Designing an antibody against a TIGR02301 family protein

How can an antibody grip a surface where glutamates lie beside exposed backbone and nonpolar patches? Charged groups are costly to bury without partners, while nonpolar surfaces need a close fit. A helix-and-loop site on the TIGR02301 family protein of Limoniibacter endophyticus poses this problem. All structures and outcomes here are computed predictions, and none comes from an experiment.

Target: MRALLCAGLLAPLPVHAQVPYEKELLRLAEILGSLHYLRNLCGEEGGIWRNEMQKLIEIEKPDEAHRSRMIANFNRGYRSYGELYRQCTPMAVQVIERYTEEGGKIAETMSGRYGP

Starting Fv: VH: QVQLQQSDAELVKPGASVKISCKASGYKFKVYPMHWVKQKPEQGLEWIGYIEPRKGDTKYNEKFKGKATLTADKSSSTAYMQLNSLTSEDSAVYFCKMLIFGYWGQGTTLTVSS VL: DIVMTQSQKFMSTSLGNRVSVTCKASQNVRNSVAWFQQKPGQSPKTLIYSASRRYSGVPDRFTGSGSGTDFTLTINNVQSEDLAEYFCQQSESDHLTFGGGTKLEIK

Numbering runs sequentially along each chain. Binder residues are marked VH or VL, and all others belong to the target. Each design is built from and compared with the incumbent, the best design so far.

Problem: How does the starting Fv fare with VH L99V and VH I100L?

Solution: It ranks lower, and the start remains the incumbent. In the original CDR-H3, both residues rest against Glu44, and VH Ile100 also meets Cys42. The variant has no reliable pose, so its contacts cannot be read. Altered branching may spoil the fit, but neither edit can be singled out.

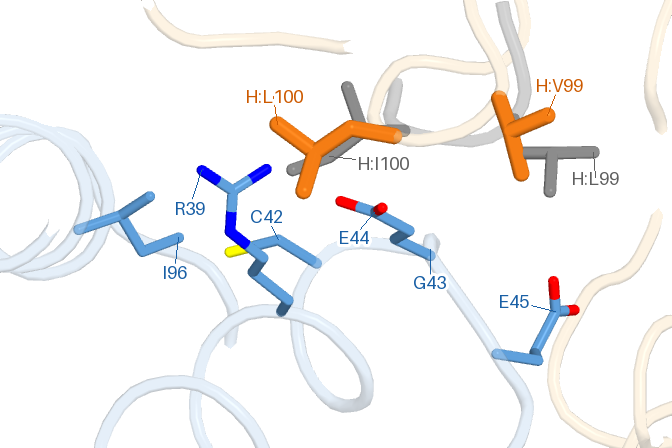
VH L99V and I100L near target Cys42, Glu44 and Glu45, with old side chains gray, new ones orange and target residues blue. In every panel, a dashed line is a polar contact in that particular model; the text follows the consensus of the predictions, so the two can differ.

Problem: What follows from VH V31L with VH K55F?

Solution: The design scores above the start and becomes the incumbent. In CDR-H1, leucine keeps valine's backbone hydrogen bond to Arg39 and its packing on Glu97 and Thr100. In CDR-H2, phenylalanine reaches Ala3, Leu4 and Glu108, where lysine has no stable partner. The added packing plausibly outweighs the loss of VH Phe101's backbone bond to Cys42 and VL Glu92's salt bridge to Arg50, though the edits are not tested apart.

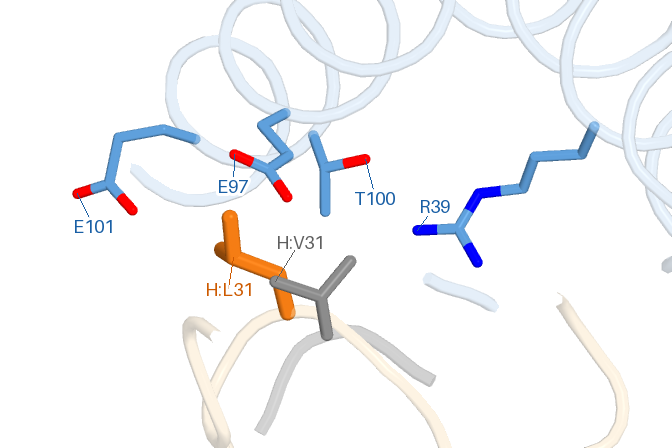
VH V31L with target Arg39, Glu97, Thr100 and Glu101.

Problem: Where does a design with VH R54L and VL S91G rank?

Solution: It ranks higher, and both edits carry forward. Leucine in CDR-H2 gives up arginine's salt bridges to Glu101 and Glu108, keeps contact with Gly104 and adds Thr100. In CDR-L3, serine only grazes Glu45 and Gly46, whereas glycine bonds to Gly46, backbone to backbone. VH Tyr50 now meets Ile48, and VH Glu52 and VH Phe55 meet Trp49. Closer packing may be worth more than exposed salt bridges, for which water competes.

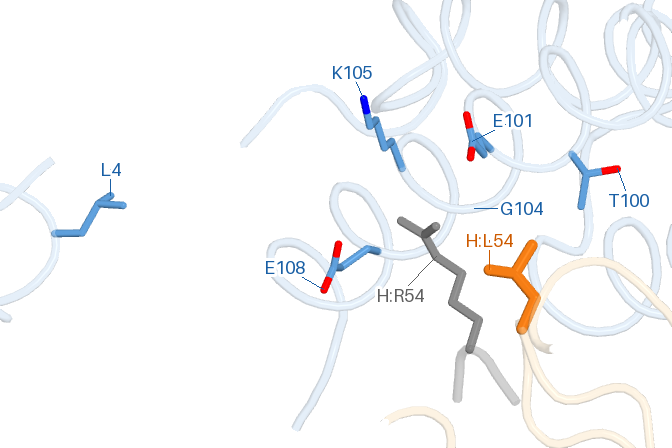
VH R54L with target Thr100, Glu101, Gly104 and Glu108.

Problem: What does VH L31Y do?

Solution: The design scores below the incumbent. Tyrosine retains leucine's bond to Arg39 and its packing on Glu97, Thr100 and Glu101, and adds a hydrogen bond to Glu101. These contacts do not explain the drop, but they show that an extra hydrogen bond guarantees nothing.

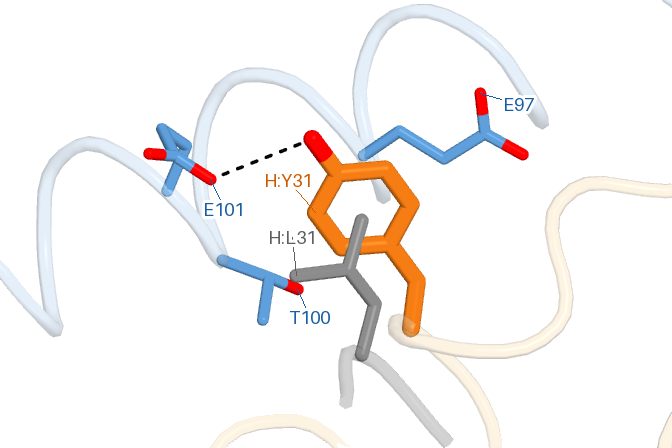
VH L31Y with target Glu97, Thr100 and Glu101.

Problem: How do VH Y32N and VH Y50I fare together?

Solution: They rank far lower. Asparagine in CDR-H1 preserves the hydrogen bond to Glu97 but not the ring's packing, and isoleucine in CDR-H2 loses hold of Ile48. VH Lys28's salt bridge to Glu97 also goes. The smaller side chains probably cannot span the gaps that the rings fill.

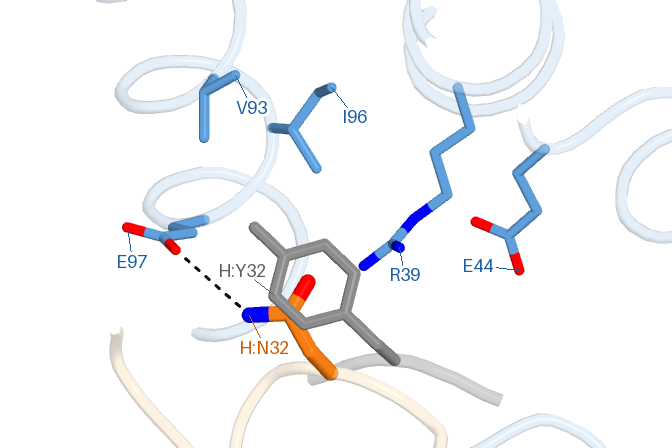
VH Y32N with target Arg39, Ile96 and Glu97.

Problem: What is the effect of VL N31G?

Solution: The design ranks about level and is not kept. This CDR-L1 position only brushes Glu45 with either residue, so its side chain seems to contribute little.

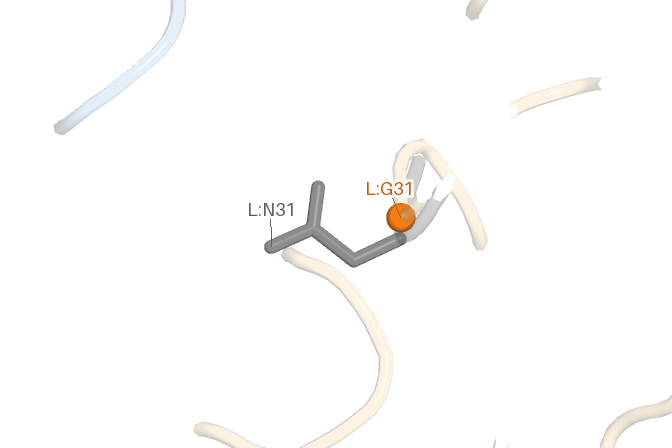
VL N31G, with no target residue near enough to draw.

Problem: What happens with VH P33R and VL S32R?

Solution: The pair scores far below the incumbent. In CDR-H1, arginine trades proline's contact with Glu44 for Ile48. In CDR-L1, arginine stays against Glu45 and adds a hydrogen bond to Asn40. Neither forms a salt bridge, and CDR-H2 loses packing on Trp49 and Thr100. Their bulk may disturb the fit without a compensating charge pair.

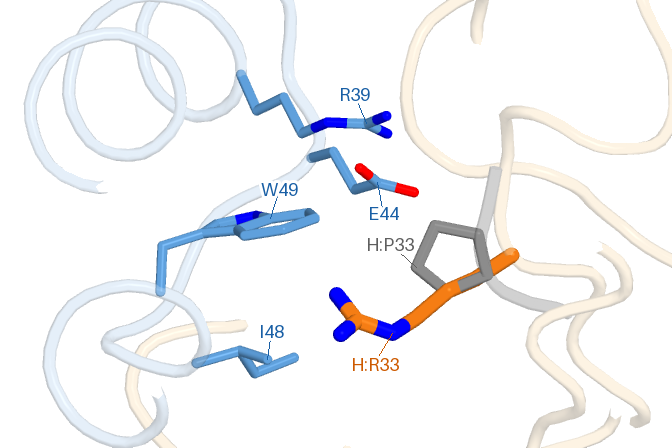
VH P33R with target Arg39, Glu44, Ile48 and Trp49.

Problem: Where do VH P33E and VL G91Y leave the design?

Solution: It ranks far lower, with no dependable pose. In the incumbent, the proline lies against Glu44 and the glycine bonds to Gly46. Glutamate could repel Glu44, and tyrosine could crowd the target loop, but both explanations are conjecture.

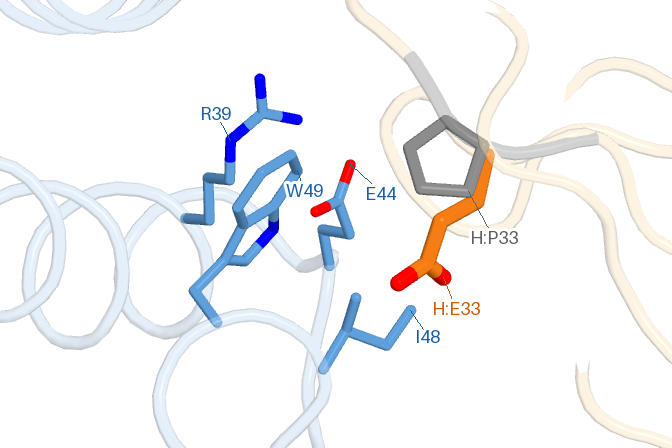
VH P33E, laid onto the earlier design's pose, with target Arg39, Glu44, Ile48 and Trp49.

Problem: How does VH I100P with VL R53H compare?

Solution: It scores below the incumbent. Proline keeps Glu44 but loses Cys42, and histidine in CDR-L2 drops arginine's hydrogen bond to the Arg86 backbone. VH Leu99 also leaves Glu44, hinting that proline's constrained backbone reshapes CDR-H3.

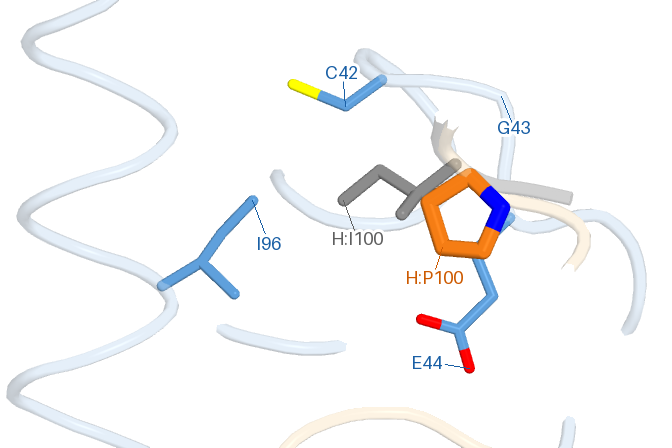
VH I100P with target Cys42, Gly43, Glu44 and Ile96.

Problem: What comes of VH Y50R and VH F55I?

Solution: The design ranks lower. The tyrosine packs against Ile48 and the phenylalanine against Trp49, Gly104 and Ala107, whereas neither replacement holds a steady contact. Broad rings appear to suit this largely nonpolar patch.

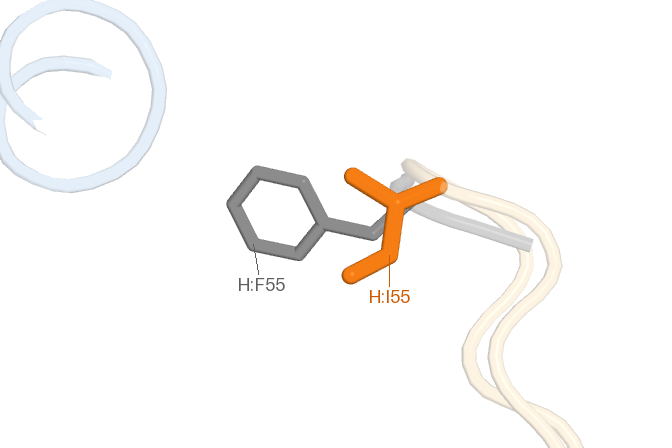
VH F55I, with the old binder laid onto the new pose and no target residue near enough to draw.

Problem: How does VH I100H with VL R53T fare?

Solution: It scores about the same, so the incumbent stays. Histidine keeps Cys42 but loses Glu44, and threonine gives up the bond to Arg86. That bond thus looks dispensable, which casts suspicion on proline in the earlier VH I100P design, without proving it responsible.

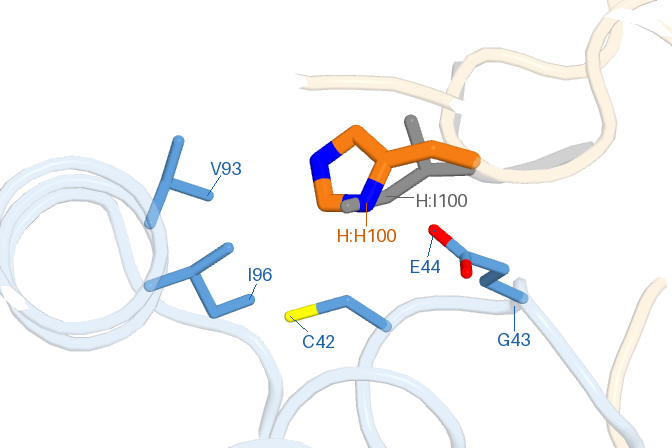
VH I100H with target Cys42, Glu44, Val93 and Ile96.

Problem: What do VL S93D and VL D94L do in CDR-L3?

Solution: The ranking is essentially unchanged, and neither edit is kept. The new aspartate skims Gly46, where serine has no steady contact. Leucine exchanges hydrogen bonds to Asn51 and the Gly47 backbone for a backbone bond to Gly46 and packing on Gly47, Ile48 and Asn51. The trade appears roughly even.

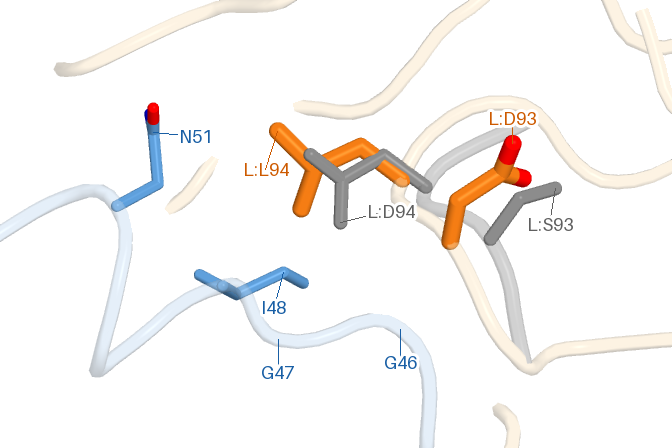
VL S93D and D94L with target Gly46, Gly47, Ile48 and Asn51.

Problem: Where does VL V33I rank?

Solution: It sits level with the incumbent and is not adopted. Both residues make only glancing contact with Glu45 from CDR-L1, so the extra carbon probably has little to engage.

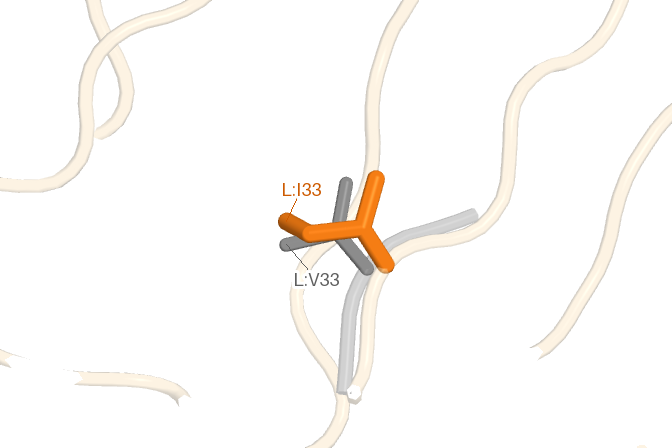
VL V33I, with no target residue near enough to draw.

Problem: What is the result of VH L99G?

Solution: The design scores above the incumbent and replaces it. Leucine's packing on Glu44 gives way to a hydrogen bond between the glycine and Glu45 backbones, although VL Ser50 loses its bond to Glu45. Removing the side chain probably lets CDR-H3 approach the target loop more closely, which the earlier valine would not allow.

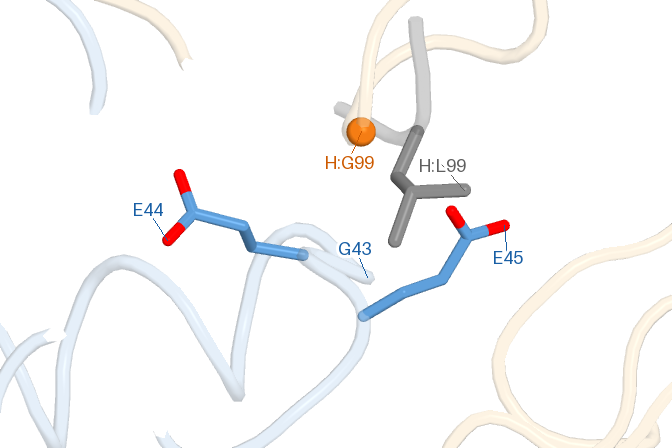
VH L99G with target Gly43, Glu44 and Glu45.

Problem: What is the result of VH Y50G?

Solution: The design ranks far lower and has no trustworthy pose. The edit removes the ring that rests on Ile48. Being made alone, it shows that this tyrosine matters to the prediction, consistent with the designs carrying isoleucine or arginine here.

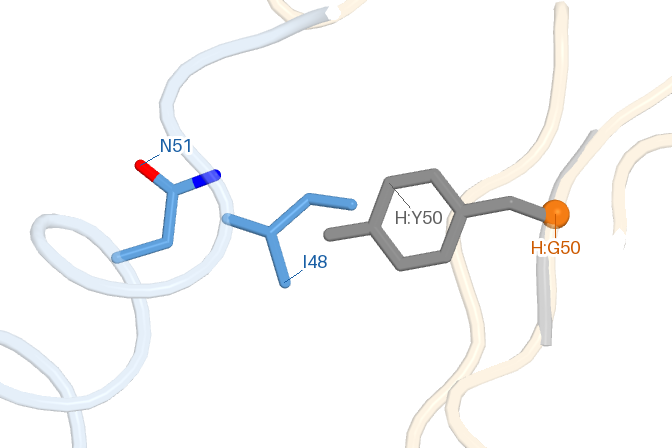
VH Y50G, laid onto the earlier design's pose, with target Ile48 and Asn51.

The best design carries VH V31L, R54L, K55F and L99G with VL S91G. It ranks far higher than the start, and its interface is predicted with confidence.

Final Fv: VH: QVQLQQSDAELVKPGASVKISCKASGYKFKLYPMHWVKQKPEQGLEWIGYIEPLFGDTKYNEKFKGKATLTADKSSSTAYMQLNSLTSEDSAVYFCKMGIFGYWGQGTTLTVSS VL: DIVMTQSQKFMSTSLGNRVSVTCKASQNVRNSVAWFQQKPGQSPKTLIYSASRRYSGVPDRFTGSGSGTDFTLTINNVQSEDLAEYFCQQGESDHLTFGGGTKLEIK

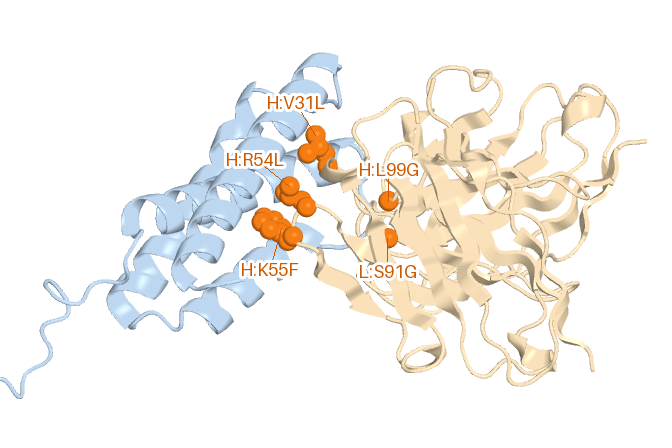
The final complex, with the target pale blue, the binder pale orange and side chains that differ from the start as orange spheres.

What does this target want? At its acidic, glycine-rich loop, the predictions favor backbone pairing, with VH Gly99 against Glu45 and VL Gly91 against Gly46. VH Lys97 supplies a salt bridge to Glu45, and compact VH Pro33 fits against Glu44 and Ile48.

On the helices they favor rings and moderate nonpolar side chains: VH Tyr50 on Ile48, VH Phe55 on Trp49 and Ala107, VH Tyr32 on Glu97, and VH Leu31 and VH Leu54 around Thr100. Only VH positions 31, 50 and 99 among these are tested singly. VL positions 31, 33, 53, 93 and 94 appear more tolerant.

The predictions argue against removing those rings, enlarging VH Leu31 to tyrosine or putting proline at VH 100. They also disfavor designs with long charged side chains at VH 33 and added bulk at VL 32 or VL 91. Even on this acidic surface, close fit appears to count for more than added charge.